The target is the addiction module antidote protein from Vibrio.

Target sequence: MKETIEKINQAIERCEHQELAYQVGKIAREKGMSHLADKTGLSRETLYRTLSRKGNPCLKTVLVVMNELGLKLSCDQSS

Starting antibody Fv, numbered sequentially along each chain: VH: QVQLVQSGAEVKKPGASVKVSCKASGYTFTRFPINWMRQAPGQGLEWMGWINKLLDAITYADKFQGRVTFTLDTSISTAYMELSRLRSDDTAVYYCARKGEGGTGQALAYWGQGTLVTVSS VL: DVVMTQSPLSLPVTLGQPASISCRSSQSLVDSDGDSLLHWYLQKPGQSPQLLIYLASKRFSGVPDRFSGSGSGTDFTLKISRVEAEDVGVYYCMQSLDDPLTFGQGTKLEIK

Backbone model:
């Protein structure tokens, strides 16, 4: 969990959207993809595909998924 | 308890449009997509698509693309299906349905009672 | 589109005897968690479909234990251990692995 969150933050810093999807997908698999499917209305297989290194989820899907997983997205201004 | 209650039977002429309503109760309406199916007399079931308010997403089955529109009125927990340019082969019972909870694999657990739409000249 | 094929399409059964309905899919219905996304419905005369079995083998709430489902991948079976009069209707399999959701043609169960 802690390492995966670090990789999420690194993917955000480096603008690596497919790595972000993949790392969010790792947390989703740990917490149960069936539960996330229930909360989003997407099928489990769609979620597996979307949260892979080959996925390209819409921003709204990423925000909803992260929220359901208990992850908060915030931004700070760089110095 | 989850309930889906649909509007009453309709008779239409070819070329007209029909709008079927599906009023939901017993759950948080926006947390679950609404699926639409139809069944021609003596025939099997056909999925028409779904609308997912949470993701602001709609999918129309290819056969109905361009003729069907799904909308929601969340203030009254009601889904609508509108089918335009009706033909006689659109005569069917139309159903709304919602998936089950707790990992049912998108099985459609809750169904409306159906709405007969008859298209005849 | 995933094609679902049921057999038989017509199933006359003597009361109290077992019944078996087959469903095949044109592709595997196993998802990444190993579940088969195949569900069974009964549509009694004049009624909307009701869910019987989900995930190939799990009985939905309130469904009698004389109904059982089995199979994985592409081949699935619904069994009724002892047919009762209230079991009359059309049985459908449905897959939920991929959009569009698709149903089998239906199997009409009748008492002979």
């Amino acid at each position: 969990m802690k390492e995966t969150i670090e990789k999420i933050n690194q993917a955000i810093e480096r603008c690596e959207h497919q790595e972000l999807a993949y790392q969010v997908g790792k947390i989703a698999r740990e917490k149960g993809m069936s539960h996330l499917a229930d909360k989003t209305g997407l099928s489990r297989e769609t979620l597996y595909r979307t949260l892979s290194r080959k996925g390209n989820p819409c921003l709204k899907t990423v925000l909803v998924v992260m929220n359901e997983l208990g992850l908060k997205l915030s931004c700070d201004q760089s110095s | 308890q989850v309930q889906l209650v649909q509007s009453g039977a309709e008779v239409k002429k070819p070329g007209a449009s029909v709008k079927v309503s599906c009023k939901a109760s017993g759950y948080t309406f926006t947390r679950f997509p609404i699926n639409w199916m139809r069944q021609a007399p003596g025939q099997g079931l056909e999925w028409m698509g779904w609308i997912n308010k949470l993701l602001d997403a709609i999918t129309y089955a290819d056969k109905f693309q361009g003729r069907v529109t799904f909308t929601l009125d969340t203030s009254i927990s009601t889904a609508y299906m509108e089918l335009s340019r009706l033909r006689s082969d659109d005569t069917a019972v139309y159903y709304c349905a919602r998936k089950g909870e707790g990992g049912t694999g998108q099985a459609l657990a809750y169904w409306g009672q159906g709405t007969l739409v008859t298209v005849s000249s | 589109d995933v094609v679902m094929t049921q057999s038989p399409l017509s199933l006359p059964v003597t009361l109290g005897q077992p019944a078996s309905i087959s469903c095949r899919s044109s592709q595997s219905l196993v998802d990444s968690d190993g579940d088969s996304l195949l569900h069974w419905y009964l549509q009694k005369p004049g009624q909307s479909p009701q869910l019987l079995i989900y995930l190939a083998s799990k009985r939905f709430s309130g469904v009698p234990d004389r109904f059982s489902g089995s199979g994985s991948g592409t081949d699935f079976t619904l069994k009724i251990s002892r047919v009762e009069a209230e079991d009359v209707g059309v049985y459908y399999c449905m897959q939920s692995l991929d959009d569009p959701l698709t149903f089998g043609q239906g199997t009409k169960l009748e008492i002979k």

All structures and binding effects here are computed rather than measured, and may be mistaken.

## VH Q106V

Relative to the starting design, is the VH Q106V variant a tighter or a looser binder?

Prediction: Looser. VH Gln106, in CDR-H3, hydrogen-bonds to the target backbone at Gly41 and Leu42 and rests against Ser43. Valine's side chain cannot form such bonds, which may explain why the variant has no reliable pose.

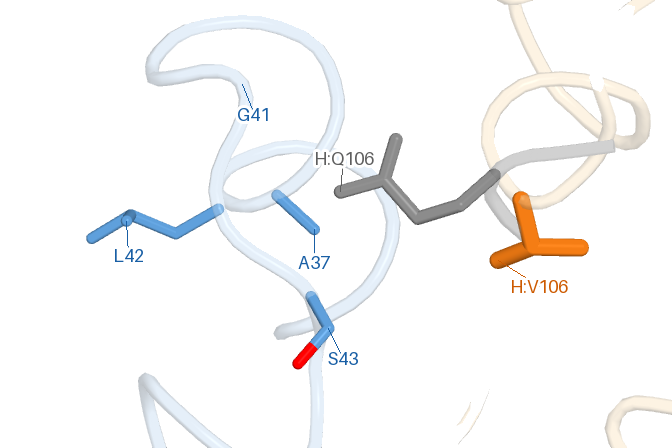
VH Q106V overlaid on the earlier pose, with the old side chain gray, the new one orange, and target Ala37, Gly41, Leu42 and Ser43 blue. Throughout, dashed lines are the polar contacts of just the one model drawn; only those that persist from model to model count as bonds in the text.

## VL D31Q

Would VL D31Q be worth keeping for binding purposes?

Prediction: No, binding declines. VL Asp31, in CDR-L1, forms a salt bridge with target Arg44. The variant cannot be placed with confidence, but the loss of the negative charge is a likely cause.

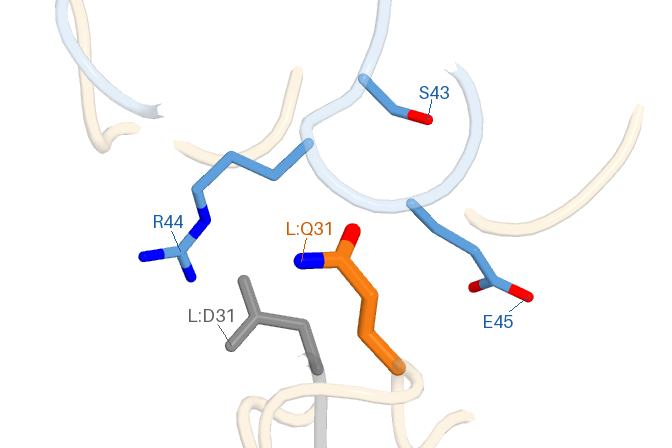
VL D31Q beside target Ser43, Arg44 and Glu45.

## VH N52Y

Does VH N52Y make the association less stable?

Prediction: Yes, it becomes less stable. VH Asn52, in CDR-H2, hydrogen-bonds to the backbone of target Thr40. Tyrosine gives no dependable pose, perhaps because its ring is too large to sit so near the backbone.

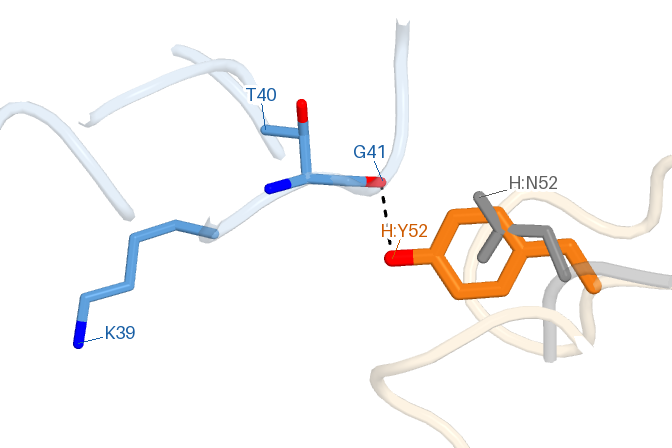
VH N52Y near target Lys39, Thr40 and Gly41.

## VH R31I

How does VH R31I fare compared with the working design, still the starting sequence?

Prediction: It fares worse. VH Arg31, in CDR-H1, pairs with target Glu68 but lies near the like-charged target Lys39. Isoleucine leaves the pose uncertain; the salt bridge may be worth more than relief from that repulsion.

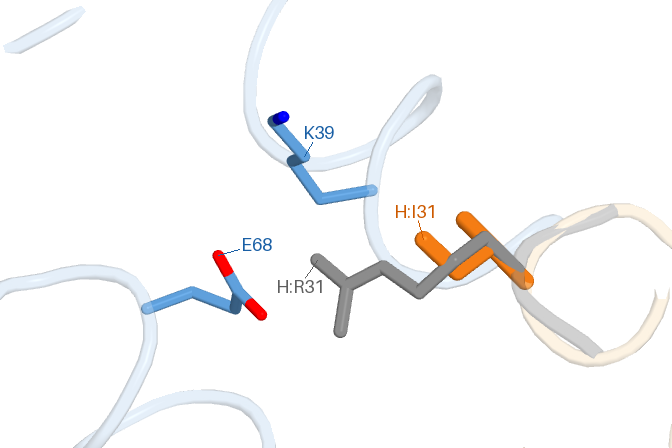
VH R31I overlaid on the earlier pose, with target Lys39 and Glu68.

## VH L54I

Is binding enhanced by VH L54I?

Prediction: Yes, enhanced. In CDR-H2, VH Leu54 lies against target Thr40 and Val64, whereas isoleucine meets Lys39 and Thr40. Branching nearer the backbone may fit this helix end better. The change joins the working design.

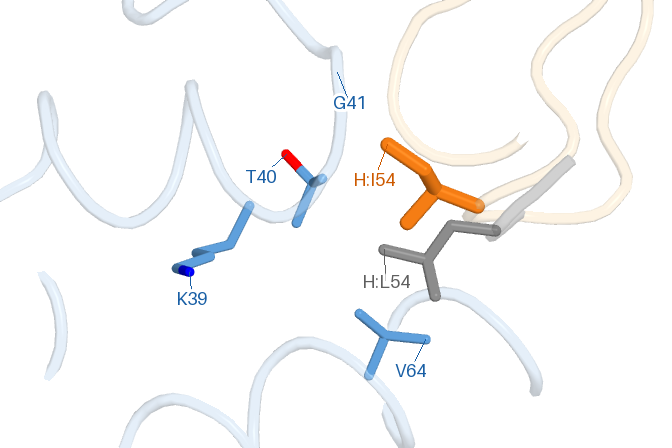
VH L54I among target Lys39, Thr40, Gly41 and Val64.

## VH K99Q

Relative to the working design, does VH K99Q bind more tightly or more loosely?

Prediction: Far more loosely. VH Lys99, in CDR-H3, hydrogen-bonds to the backbone of target Gly41, and no trustworthy pose emerges with glutamine. The shorter, neutral side chain may miss that bond and lose attraction to target Asp38, the lysine's partner in the starting design.

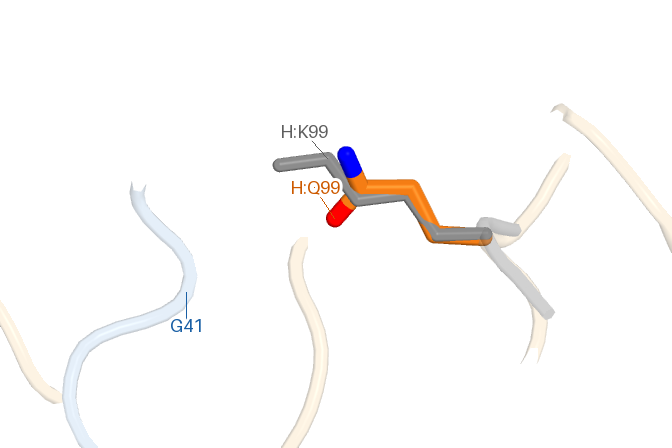
VH K99Q overlaid on the earlier pose, with target Gly41.

## VL S32M

If VL S32M were adopted, would it be worth keeping?

Prediction: Not especially; binding barely changes. Methionine at this CDR-L1 position keeps serine's backbone hydrogen bond to target Glu45 and its contact with Tyr48. The side-chain bond to Glu45 disappears and seems dispensable. Serine stays.

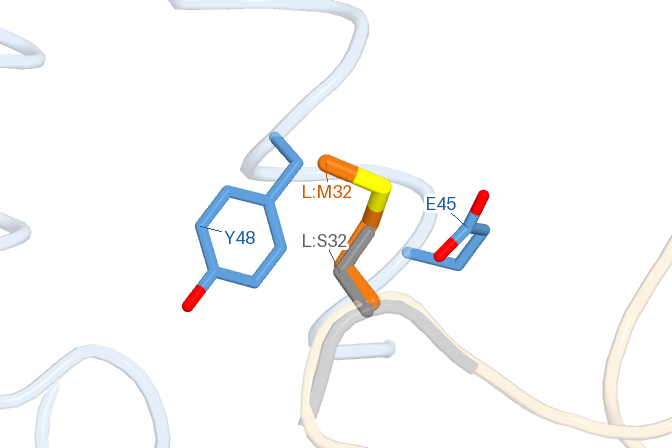
VL S32M beside target Glu45 and Tyr48.

## VH N52I

Does VH N52I destabilize the complex?

Prediction: Yes, greatly. Isoleucine's side chain cannot replace the hydrogen bond from VH Asn52 to the target's Thr40 backbone, and the pose is unresolved. As isoleucine is much nearer asparagine's size than tyrosine is, bulk alone probably does not explain these losses.

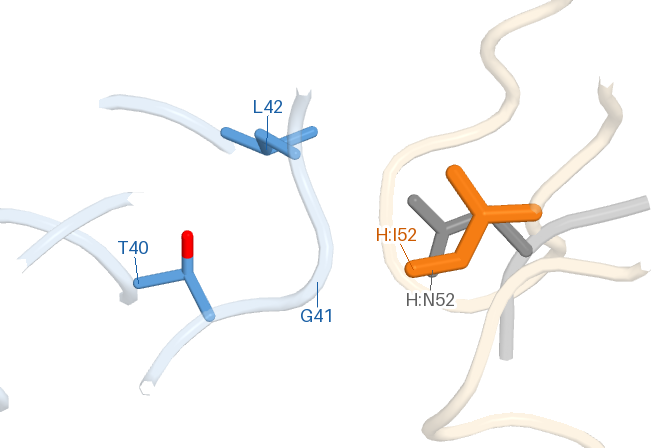
VH N52I near target Thr40, Gly41 and Leu42.

## VL D33E

How does VL D33E fare against the target?

Prediction: It fares far better, and is carried forward. In CDR-L1, either acid touches target Arg44 and Tyr48, forming a salt bridge with the first and a hydrogen bond with the second. Elsewhere, VL Asp31 now sits near the like-charged target Glu45. These contacts do not explain the gain.

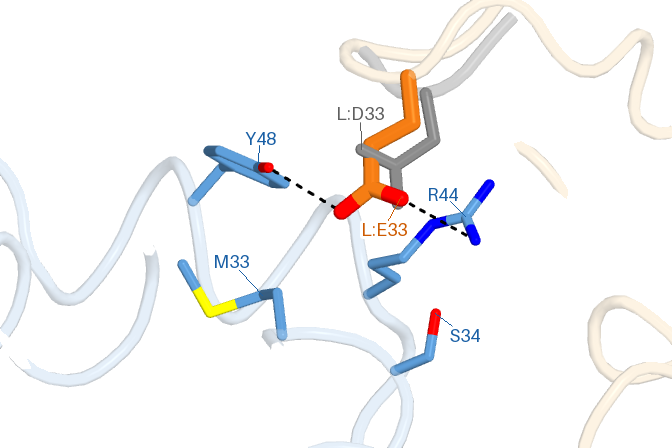
VL D33E with target Met33, Ser34, Arg44 and Tyr48.

## VL D98W

Does VL D98W enhance binding?

Prediction: No, it is essentially unaltered. VL Asp98, in CDR-L3, only grazes target Arg49 in the working design, so there is probably little to lose. Tryptophan rests against that arginine without evident benefit and is not kept.

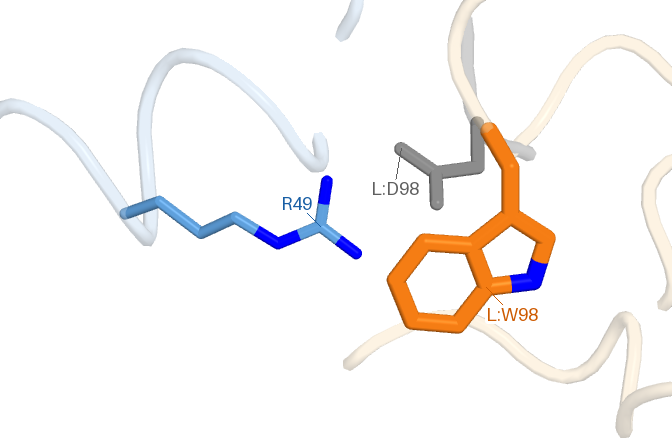
VL D98W beside target Arg49.

## VH D56R

Is the VH D56R variant a tighter or a looser binder than the working design?

Prediction: Much looser. VH Asp56, in CDR-H2, forms a salt bridge with target Lys60. Arginine still touches Lys60 and makes a backbone hydrogen bond to it, but probably turns attraction into repulsion. VH Ile54 also loses contact with target Lys39.

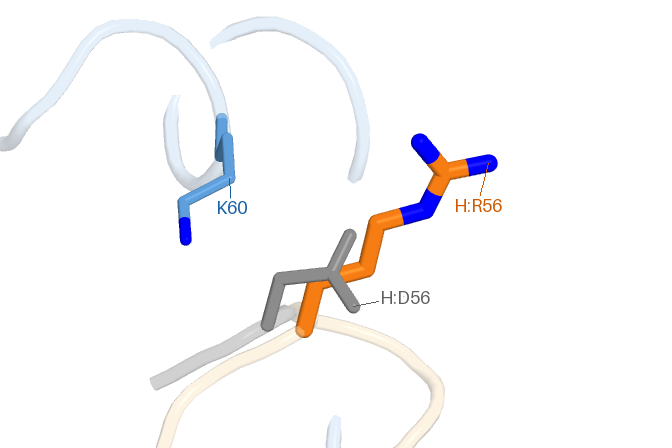
VH D56R beside target Lys60.

## VL D31G

Would VL D31G be worth adopting?

Prediction: No, binding declines. VL Asp31 pairs with target Arg44 and presses against Glu45, while glycine scarcely reaches either. VL Leu37 replaces VL Leu97 against target Glu45. As with glutamine, losing the salt bridge probably costs more than removing the charge gains.

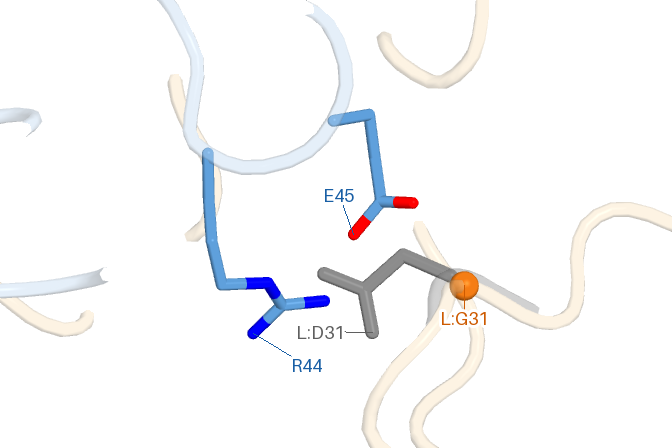
VL D31G near target Arg44 and Glu45.

## VH Q106K

Does VH Q106K make the association less stable?

Prediction: Yes, far less stable. Glutamine and lysine both lie against target Ser43, so the contacts leave this unexplained. A positive charge near target Arg44 is one possible cause.

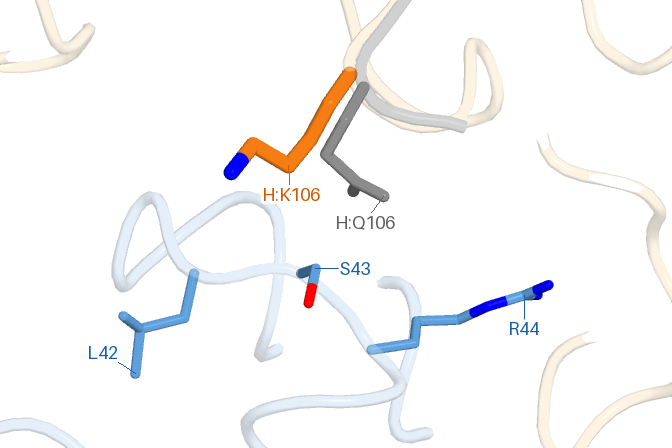
VH Q106K with target Leu42, Ser43 and Arg44.

## VH N52H

How does VH N52H compare with the working design?

Prediction: It fares far worse, and its placement is uncertain. Histidine can form hydrogen bonds, but its ring may not reproduce the geometry of VH Asn52 against the target's Thr40 backbone. Together with tyrosine and isoleucine, it suggests that shape and polarity both matter.

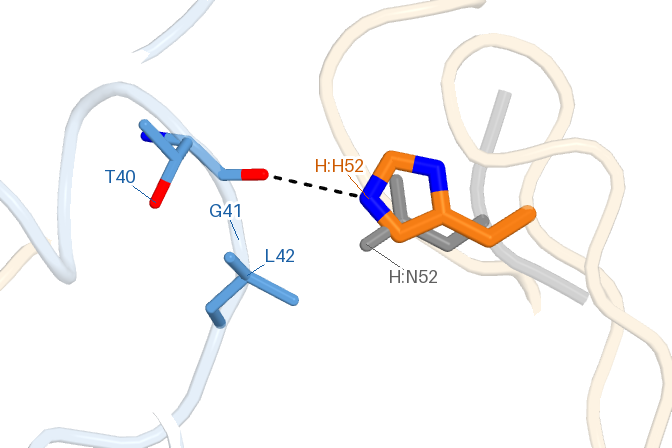
VH N52H near target Thr40, Gly41 and Leu42.

## VL E33Q

Is binding enhanced by VL E33Q?

Prediction: No, greatly diminished. Glutamine hydrogen-bonds to target Ser34, Arg44 and Tyr48, but loses glutamate's salt bridge to Arg44 and its packing against Tyr48. New contacts from VH Leu55 to target Thr61 and VH Gln106 to target Gly41 do not compensate. With the size nearly unchanged, charge seems decisive.

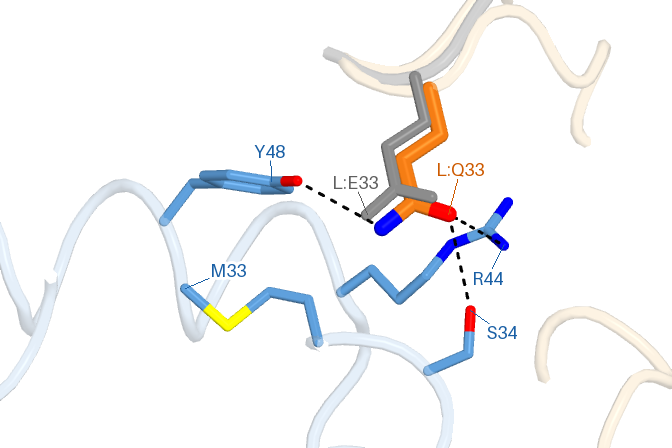
VL E33Q with target Met33, Ser34, Arg44 and Tyr48.

## VL P100L

Does VL P100L make a tighter or a looser binder?

Prediction: Tighter, and the change is kept. Neither residue at this CDR-L3 position makes lasting contact with the target. However, VL Leu97 gains a backbone hydrogen bond to target Ser43, VL Asp99 meets target Leu42, and VH Gln106 bonds to the target's Gly41 backbone. Replacing the rigid proline may let the loop settle closer.

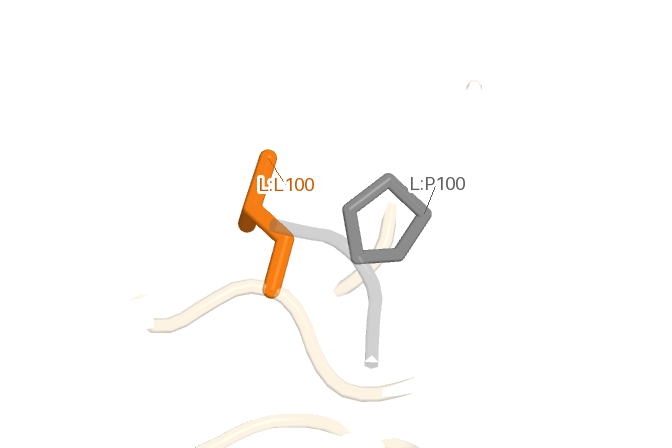
VL P100L, with no target residue near enough to draw.

## VL E33D

If VL E33D were adopted now, would it be worth keeping?

Prediction: Not especially; binding barely changes. Aspartate keeps the same contacts with target Arg44 and Tyr48. Glutamate's earlier advantage may depend on its surroundings, which now include VL Leu100, so extra length is no general rule. Glutamate stays.

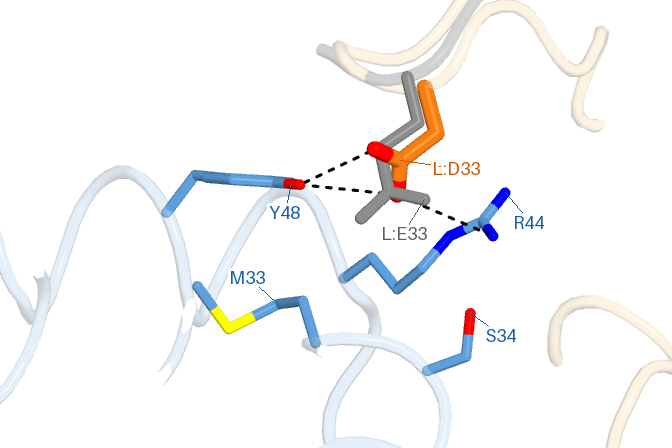
VL E33D with target Met33, Ser34, Arg44 and Tyr48.

## What the target wants

The best design overall carries VH L54I + VL D33E + VL P100L and is predicted to bind far better than the start, with a confidently modelled interface.

Final sequence: VH: QVQLVQSGAEVKKPGASVKVSCKASGYTFTRFPINWMRQAPGQGLEWMGWINKILDAITYADKFQGRVTFTLDTSISTAYMELSRLRSDDTAVYYCARKGEGGTGQALAYWGQGTLVTVSS VL: DVVMTQSPLSLPVTLGQPASISCRSSQSLVDSEGDSLLHWYLQKPGQSPQLLIYLASKRFSGVPDRFSGSGSGTDFTLKISRVEAEDVGVYYCMQSLDDLLTFGQGTKLEIK

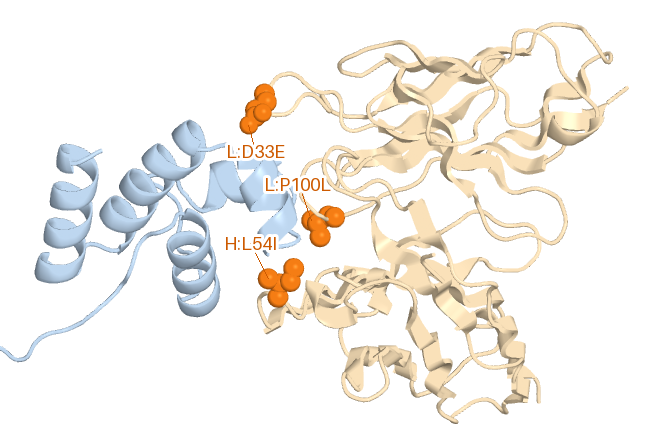
The final complex, with the target pale blue, the binder pale orange and the changed side chains as orange spheres.

The predictions favor acids facing the target's positive charges: aspartate at VL 31 and either acid at VL 33 for Arg44, and aspartate at VH 56 for Lys60. Along target residues 38–43, they favor VH Asn52 and VH Gln106 for hydrogen bonds to the backbone, VH Lys99 for a salt bridge to Asp38, and VH Ile54 for packing. VH Pro33, Trp50 and Leu55 also cover this stretch, though no variant tests them. Leucine is preferred to proline at VL 100, apparently through its neighbors.

Methionine at VL 32 and tryptophan at VL 98 are tolerated without predicted gain. The predictions argue against neutralizing or reversing the key acids, removing the positive charge at VH 31 or VH 99, and exchanging the amides at VH 52 and VH 106 for hydrophobic, ring-bearing or positive side chains.